# Mutating a nanobody against SdhE

The target is the bacterial FAD assembly factor SdhE: MPQPETSERRKRLLHRSRYRGCLEADILLGRFAAAHLPAFDDRLLDQFEALLEEPDVDILAWVTGRLPVPARHDNDVMHLLRRFRPAG

The starting nanobody, numbered sequentially along its chain: EVQLVESGGGVVQPGGSLRLSCAASGSIDGVLMRAWYRQAPGKQRELVALIAFGGYTESADSVKGRFTISRVNAKDTVYLQMNSLRPEDTALYYCYMTLIGDYGVDEYWGQGTLVTVSS

This is the structural model for those sequences.
Amino acid sequence: MPQPETSERRKRLLHRSRYRGCLEADILLGRFAAAHLPAFDDRLLDQFEALLEEPDVDILAWVTGRLPVPARHDNDVMHLLRRFRPAG
Amino acid sequence: EVQLVESGGGVVQPGGSLRLSCAASGSIDGVLMRAWYRQAPGKQRELVALIAFGGYTESADSVKGRFTISRVNAKDTVYLQMNSLRPEDTALYYCYMTLIGDYGVDEYWGQGTLVTVSS
């Protein structure tokens, strides 16, 4: 993919992470995206984009352990997200 | 059912300090956020400070540097340390918590504890 498209993809994903309309998801996903997106390769970007398509309730349930992580998201991005400790 | 009980409110002189406590009772699973809100007479309820999943904390600009939210024992109790209190901090302070439930984010509010800053 062209370099400008990858940069625009990261901007779009950061925006989608920060402005979901659920405060808890905005904080978790927005801060995760800010910390990690600059270093994600295309594979990790694909995994993250697929995760962001899910409802906030489901994402939050998987991250907190309330529900088991589904096989389609049992991947490196989910592993990173579940271990993420944003600085205060 | 989760219940939130605040304590530590009272009357204090300007420049003084108070520490609010919020205890959560019941089985707490899936906590997403704990927070303090306040509502002064004639004003809308506003966020004062939060502590989110993973330990991230944030305070409103109006109290930044003066108020600190903290958690000592896992998910049971949160505190709001209020230093350098001003008359404009006079308000009813509410403890707030969200959990992930089966059908969305469940919200819980305490009944409030009054803080009055006056001579």
């Amino acid at each position: 993919m062209p370099q400008p498209e990858t940069s625009e993809r990261r901007k779009r994903l950061l925006h989608r992470s920060r402005y979901r309309g659920c405060l808890e998801a905005d904080i978790l996903l927005g801060r995760f995206a800010a910390a990690h997106l600059p270093a994600f390769d295309d594979r990790l970007l694909d995994q993250f984009e697929a995760l962001l398509e899910e409802p906030d309730v489901d994402i939050l349930a998987w991250v907190t352990g309330r529900l088991p992580v589904p096989a389609r998201h049992d991947n490196d991005v989910m592993h990173l997200l579940r271990r993420f400790r944003p600085a205060g | 059912e989760v219940q939130l009980v605040e304590s530590g409110g009272g009357v204090v002189q300007p420049g003084g300090s108070l520490r609010l406590s919020c205890a959560a009772s019941g089985s707490i699973d899936g906590v997403l956020m704990r927070a303090w809100y306040r509502q002064a007479p004639g004003k809308q309820r506003e966020l004062v400070a939060l502590i989110a999943f993973g330990g991230y904390t944030e305070s409103a600009d109006s109290v930044k540097g003066r108020f600190t939210i903290s958690r000592v024992n896992a998910k049971d109790t949160v505190y709001l340390q209020m230093n350098s209190l001003r008359p404009e901090d006079t308000a009813l302070y509410y403890c707030y918590m969200t959990l992930i439930g089966d059908y969305g984010v469940d919200e819980y509010w305490g009944q409030g504890t009054l803080v009055t800053v006056s001579s």

All structures and binding outcomes here come from computational prediction, not from experiments.

## The CDR2 and CDR3 loops

Round 1: Binder Thr57, in CDR2, only grazes target Gly88. What does Thr57 to Ile do?

Prediction: It scores level with the starting design, which remains the baseline, the best design so far. Ile57 rests against Gly88, but that contact seems to add little.

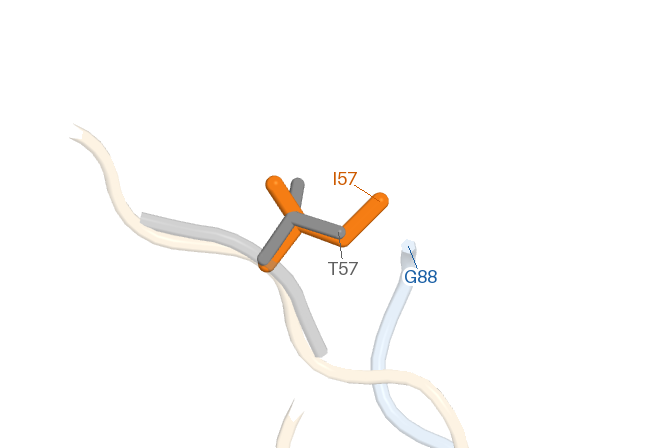
Thr57 to Ile beside target Gly88, with the old side chain gray, the new one orange and the target blue. Only one of the repeated predictions is pictured each time, with dashes for its possible hydrogen bonds; some don't hold up in repeat predictions, and the text doesn't count them.

Round 2: Binder Ala52 sits against target Ile27. What if Ala52 to Gly is paired with Thr57 to Asp, near target Gly88?

Prediction: The pair scores far below the baseline, with no reliable pose. Losing the alanine's methyl group may matter, as may the added charge.

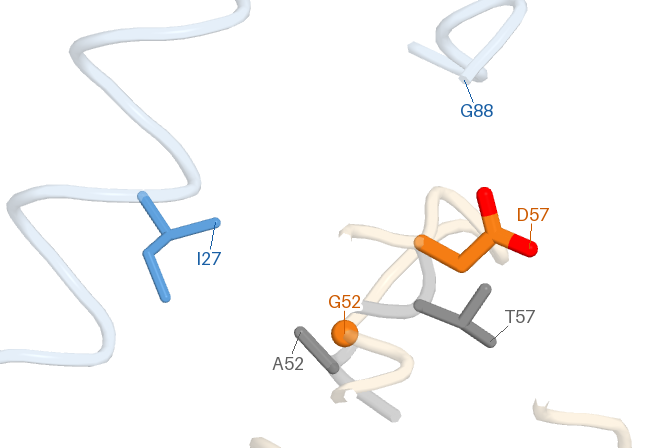
Ala52 to Gly and Thr57 to Asp, with target Ile27 and Gly88.

Round 3: In CDR3, binder Ile100 touches target Val57, Leu60, Ala61 and Arg66, and its backbone hydrogen-bonds to that arginine. How does Ile100 to Trp fare?

Prediction: The mutant is predicted to bind worse. Its placement is uncertain, perhaps because tryptophan is too bulky for this patch.

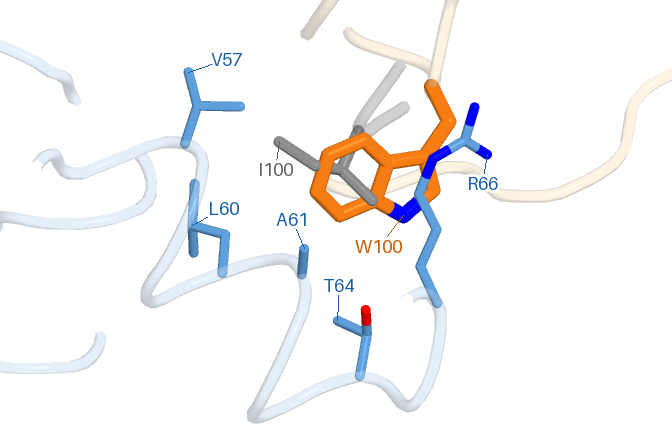
Ile100 to Trp, with target Val57, Leu60, Ala61 and Arg66.

Round 4: What about Ala52 to Leu, at the binder's contact with target Ile27?

Prediction: It scores above the baseline and is carried forward. Leu52 reaches target Glu24 as well as Ile27, probably filling space that alanine leaves empty. Binder Met33, Phe53 and Tyr56 also gain contacts, while Ile100 loses target Val57.

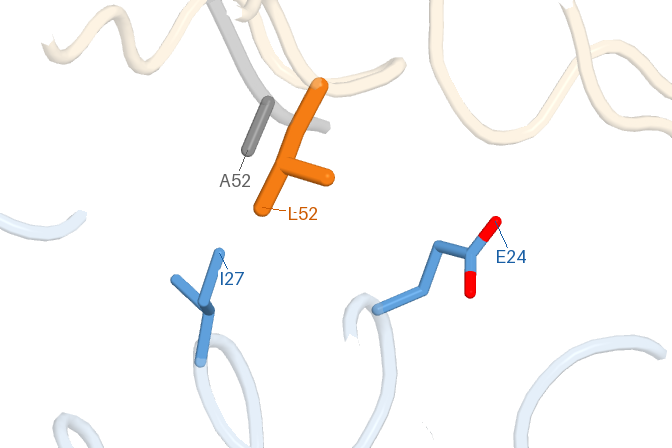
Ala52 to Leu, with target Glu24 and Ile27.

Round 5: Binder Ile100 still touches target Leu60, Ala61 and Arg66. What happens with Ile100 to Leu?

Prediction: Little changes, and the baseline stays. Leu100 makes the same contacts, suggesting that either medium-sized hydrophobic side chain fits.

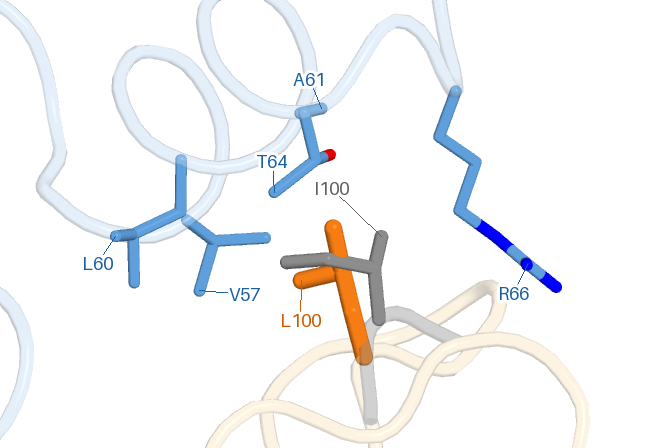
Ile100 to Leu, with target Leu60, Ala61 and Arg66.

## Around target Glu24

Round 6: Binder Met33, in CDR1, lies against target Leu23 and Glu24, and binder Val105 against target Val57. What do Met33 to Asn and Val105 to Met do together?

Prediction: They roughly tie with the baseline and are not kept. Asn33 gives up Leu23 but hydrogen-bonds to Glu24, while Met105 moves to target Cys22. The trades may cancel.

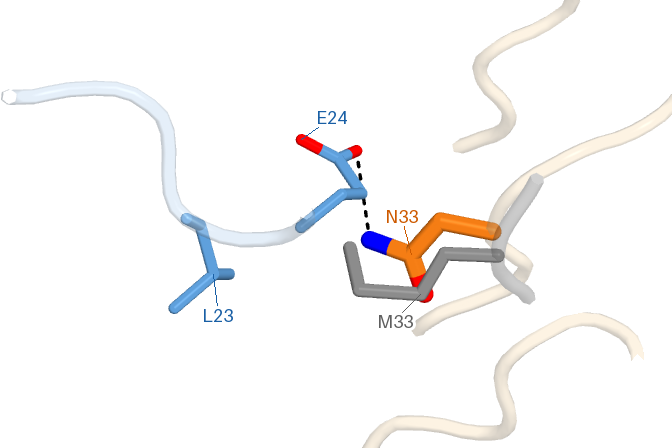
Met33 to Asn, with target Leu23 and Glu24.

Round 7: Binder Phe53 nestles against target Leu28, Val63 and Thr64, while binder Thr98 hydrogen-bonds to target Glu24. What follows from Phe53 to Leu with Thr98 to Val?

Prediction: This design is predicted to bind far worse and has no dependable pose. It loses both an aromatic ring on a largely nonpolar patch and a hydroxyl beside a carboxylate, and either loss could be responsible.

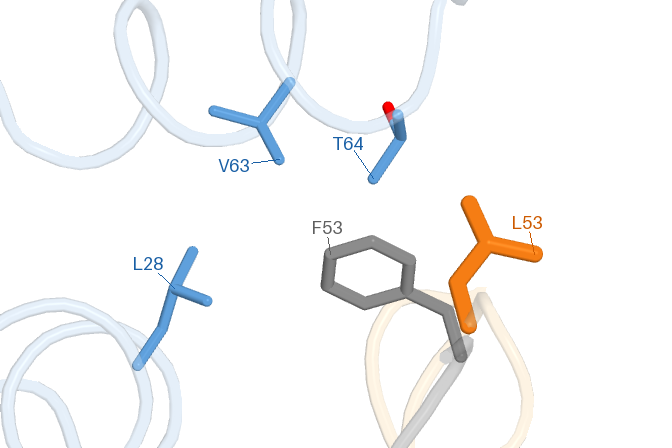
Phe53 to Leu, with target Leu28, Val63 and Thr64.

## Target Arg31, the tail and the rim

Round 8: Binder Gly54 brushes target Arg85. Binder Tyr56 spans target Ile27, Arg31 and Pro86 through Gly88, hydrogen-bonding to Arg31. How do Gly54 to Asn and Tyr56 to Val compare?

Prediction: Together they are predicted to bind better, and both join the baseline. Asn54 hydrogen-bonds to the backbone of target Phe84 and leans on Arg85, while Val56 retains Arg31 and Pro86. The backbone of binder Thr57 now bonds to Arg31, and binder Leu52 and Glu58 reach target Leu28 and Ile27, respectively. The loop may seat more snugly, though neither mutation can take sole credit.

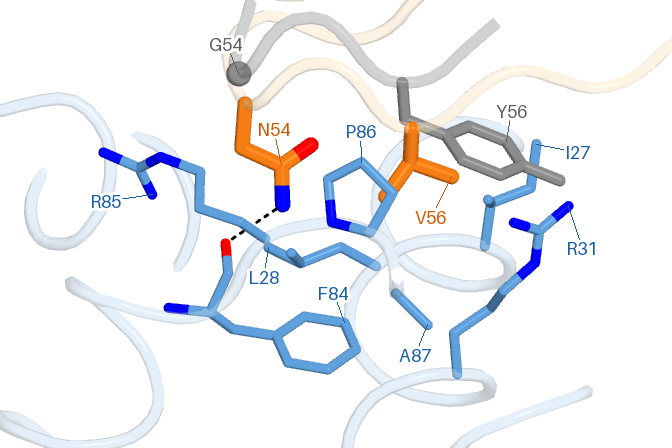
Gly54 to Asn and Tyr56 to Val, with target Arg31, Phe84, Arg85 and Pro86.

Round 9: Binder Asp106 has no lasting contact with the target. Does Asp106 to Asn matter?

Prediction: It scores about the same, so Asp106 stays. Asn106 also finds no partner, which may explain the tie, although binder Ile100 loses its backbone bond to target Arg66.

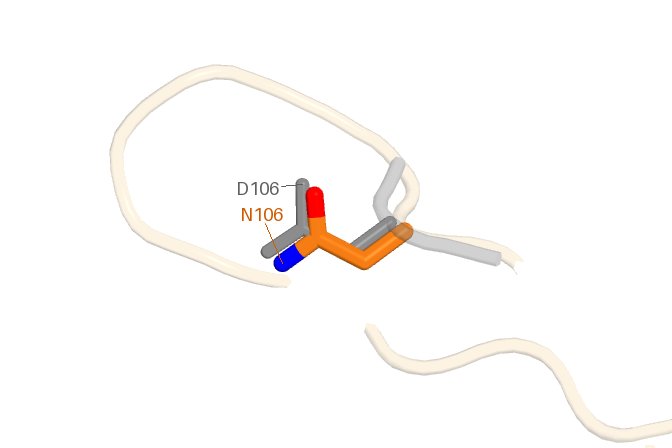
Asp106 to Asn, with no target residue near enough to draw.

Round 10: Binder Gly30 has no consistent partner, and binder Val56 touches target Arg31 and Pro86. What about Gly30 to Asp plus Val56 to Lys?

Prediction: The result falls far below the baseline. Asp30 forms a salt bridge with target Arg66, but Lys56 puts a positive charge beside Arg31, and binder Thr57 and Glu58 lose their respective contacts with target Arg31 and Ile27. Repulsion plausibly outweighs the new bridge.

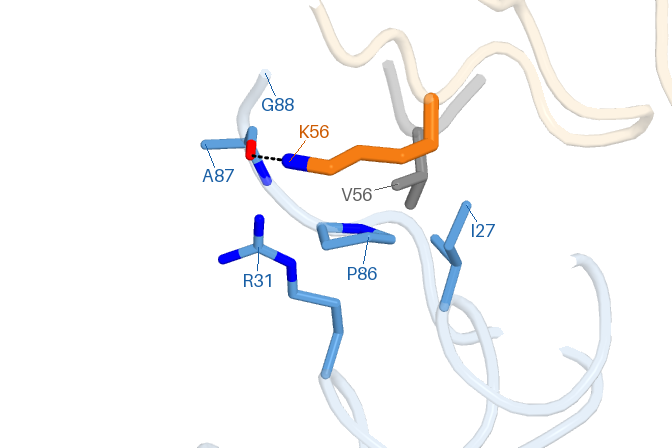
Val56 to Lys, with target Ile27, Arg31 and Pro86.

## CDR3, from target Glu24 to Arg66

Round 11: Binder Thr98 hydrogen-bonds to target Glu24, and binder Gly104 skims target Val57. What comes of Thr98 to Ser with Gly104 to Lys?

Prediction: The pair scores above the baseline, and both mutations are kept. Ser98 preserves the bond, and Lys104 still only skims Val57. Binder Ile100 gains target Thr64 but loses its backbone bond to target Arg66. These contacts do not clearly explain the gain.

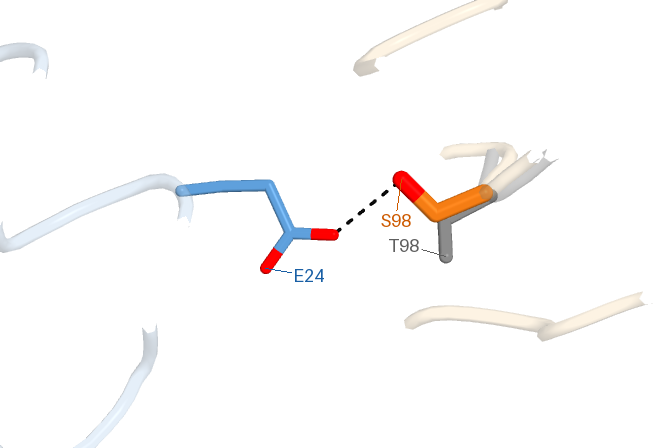
Thr98 to Ser, with target Glu24.

Round 12: Binder Gly30 remains unpartnered, while Ile100 covers target Leu60, Ala61, Thr64 and Arg66. How do Gly30 to Asn and Ile100 to Leu fare?

Prediction: They are predicted to bind about as well, leaving the baseline in place. Asn30 meets Arg66, binder Asp29 loses its salt bridge there, and Leu100 keeps all but Thr64. Leucine again seems an acceptable substitute.

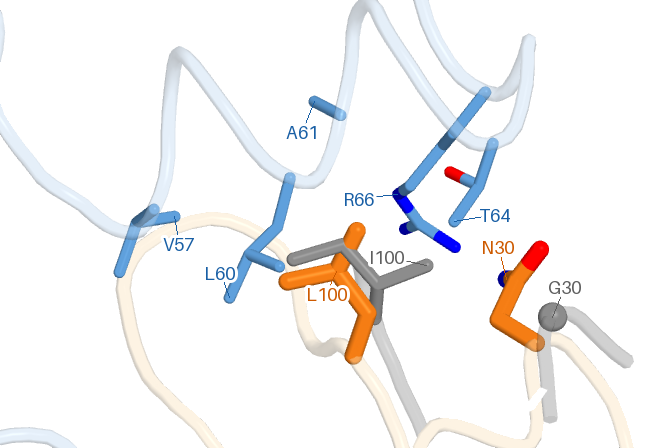
Gly30 to Asn and Ile100 to Leu, with target Leu60, Ala61, Thr64 and Arg66.

Round 13: Binder Thr57 bonds to target Arg31 through its backbone. Binder Asp102 forms a salt bridge with target Arg66 and touches Leu67. What do Thr57 to Ile and Asp102 to Pro change?

Prediction: The design scores on a par with the baseline and is set aside. Ile57 keeps the backbone bond, while Pro102 hardly reaches Arg66 or Leu67. Binder Ile100 regains target Val57 and its bond to Arg66, possibly compensating.

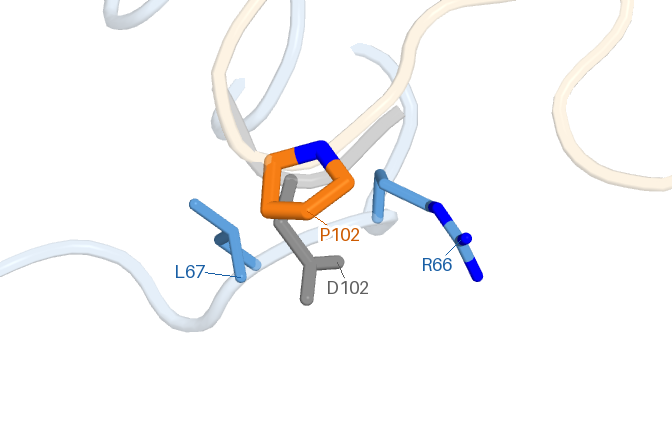
Asp102 to Pro, with target Arg66 and Leu67.

## The polar contacts of CDR2 and CDR3

Round 14: Binder Asn54 engages target Phe84 and Arg85, and binder Ser98 bonds to target Glu24. What happens on reverting Asn54 to Gly and Ser98 to Thr?

Prediction: The reversion is predicted to bind far worse. Thr98 still bonds to Glu24, whereas Gly54 loses the Phe84 bond and scarcely meets Arg85. That points toward position 54, without isolating it.

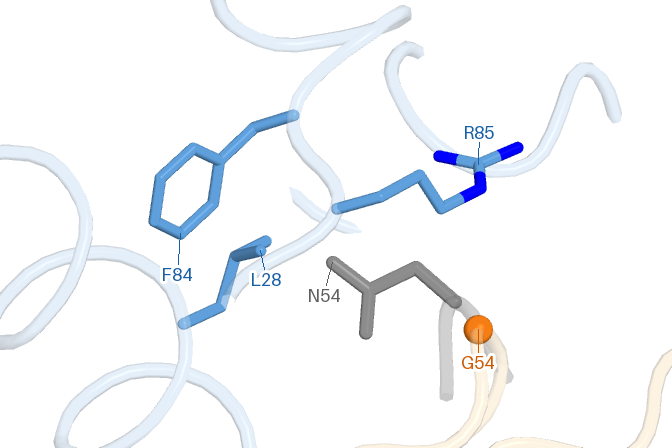
Asn54 to Gly, with target Leu28, Phe84 and Arg85.

Round 15: Binder Glu58 touches target Ile27 and forms a salt bridge with Arg31. What if Glu58 to Pro accompanies Ser98 to Asn, at the bond to target Glu24?

Prediction: This combination scores far below the baseline. Asn98 maintains the bond and Pro58 retains Ile27, but Arg31 loses both the salt bridge and its bond to binder Thr57. Proline may distort the backbone as well as remove a useful charge.

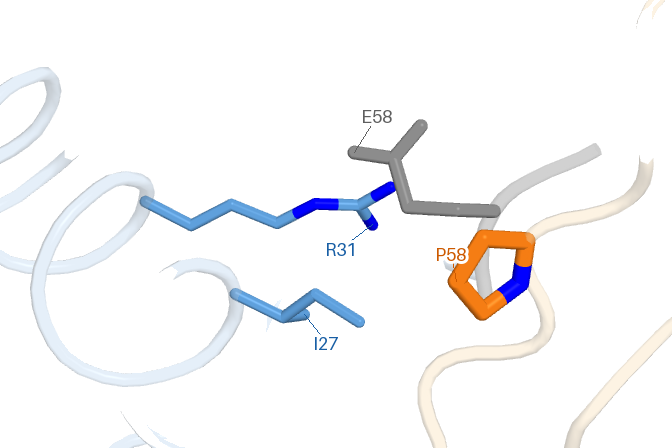
Glu58 to Pro, with target Ile27 and Arg31.

Round 16: Binder Asn54 bonds to the backbone of target Phe84, and binder Gly101 lightly touches target Ala61 and Arg66. What about Asn54 to Gln with Gly101 to Leu?

Prediction: Binding is predicted to be far worse. Gln54 rests on target Arg85 but misses Phe84, perhaps because it is too long. Leu101 only grazes Arg66, and binder Asp102 loses its salt bridge there, so both mutations may contribute.

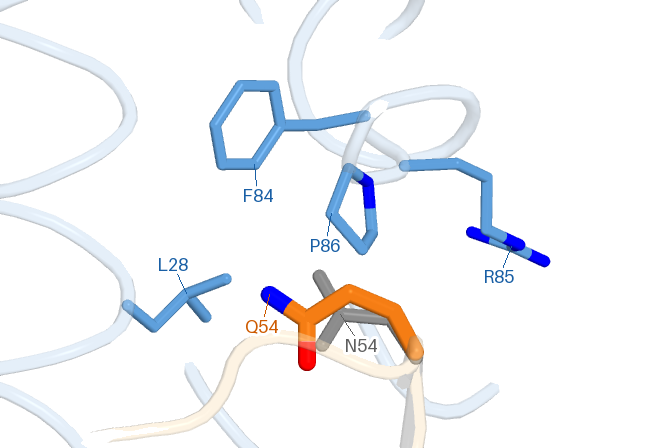
Asn54 to Gln, with target Phe84, Arg85 and Pro86.

Round 17: Binder Tyr96 and Ser98 both hydrogen-bond to target Glu24. How do Tyr96 to Ile and Ser98 to Ile fare?

Prediction: They score below the baseline. Both bonds disappear, and binder Ile100 loses target Leu60. Leaving the carboxylate without these hydroxyl partners is a likely cost.

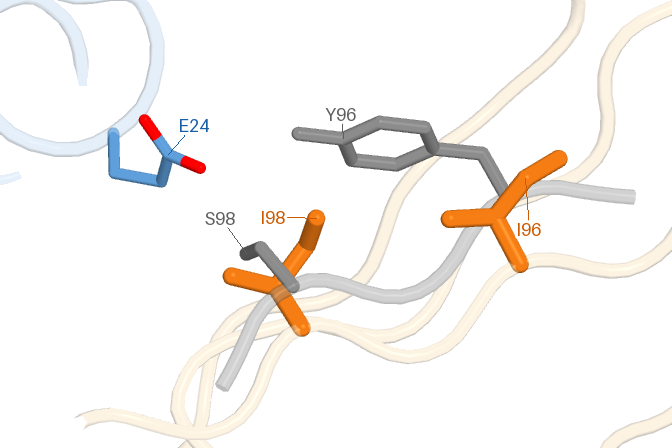
Tyr96 to Ile and Ser98 to Ile, with target Glu24.

## The hydrophobic patch under CDR2

Round 18: Binder Leu52 contacts target Glu24, Ile27 and Leu28, while Phe53 contacts target Leu28, Val63 and Thr64. What do Leu52 to Arg and Phe53 to Asn do?

Prediction: The mutant is predicted to bind far worse and cannot be placed reliably. Charged and polar side chains probably suit this mostly greasy surface poorly, even with Glu24 nearby.

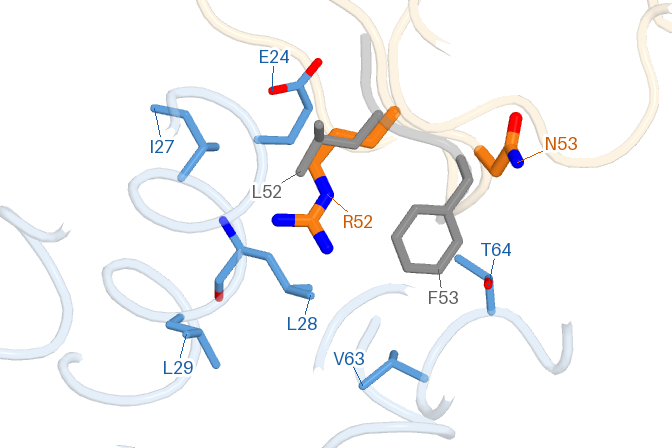
Leu52 to Arg and Phe53 to Asn laid onto the earlier design's pose, with target Glu24, Ile27, Leu28, Val63 and Thr64.

## What SdhE wants from a binder

The best design comes from round 11 and carries Ala52 to Leu, Gly54 to Asn, Tyr56 to Val, Thr98 to Ser and Gly104 to Lys. It scores far above the start, with a confidently predicted interface.

Its sequence: EVQLVESGGGVVQPGGSLRLSCAASGSIDGVLMRAWYRQAPGKQRELVALILFNGVTESADSVKGRFTISRVNAKDTVYLQMNSLRPEDTALYYCYMSLIGDYKVDEYWGQGTLVTVSS

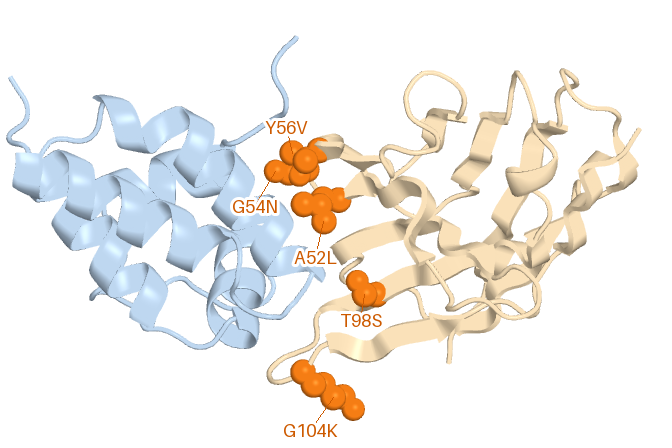
The final complex, with the target pale blue, the binder pale orange and side chains that differ from the start as orange spheres.

The predictions favor a hydrophobic center, with binder Leu52 and Phe53 covering target Ile27, Leu28, Val63 and Thr64. Leu52 is the only gain traced to a single mutation, and the case for Phe53 rests on paired changes. At binder position 100, over target Leu60 and Ala61, isoleucine and leucine both serve.

Around that center, they favor well-placed polar groups on the binder: Asn54 for the backbone of target Phe84, the hydroxyls of Tyr96 and Ser98 for target Glu24, and Glu58 plus the backbone of residue 57 for target Arg31. A compact, uncharged Val56 fits alongside. This evidence also comes largely from pairs. The binder's side chains at 57, 102 and 106 appear more forgiving.

The predictions disfavor tryptophan at binder position 100, along with designs that put a positive charge beside target Arg31, place proline at binder position 58, strip hydrophobic surface from 52 and 53, or give up the hydrogen bonds to target Phe84 and Glu24.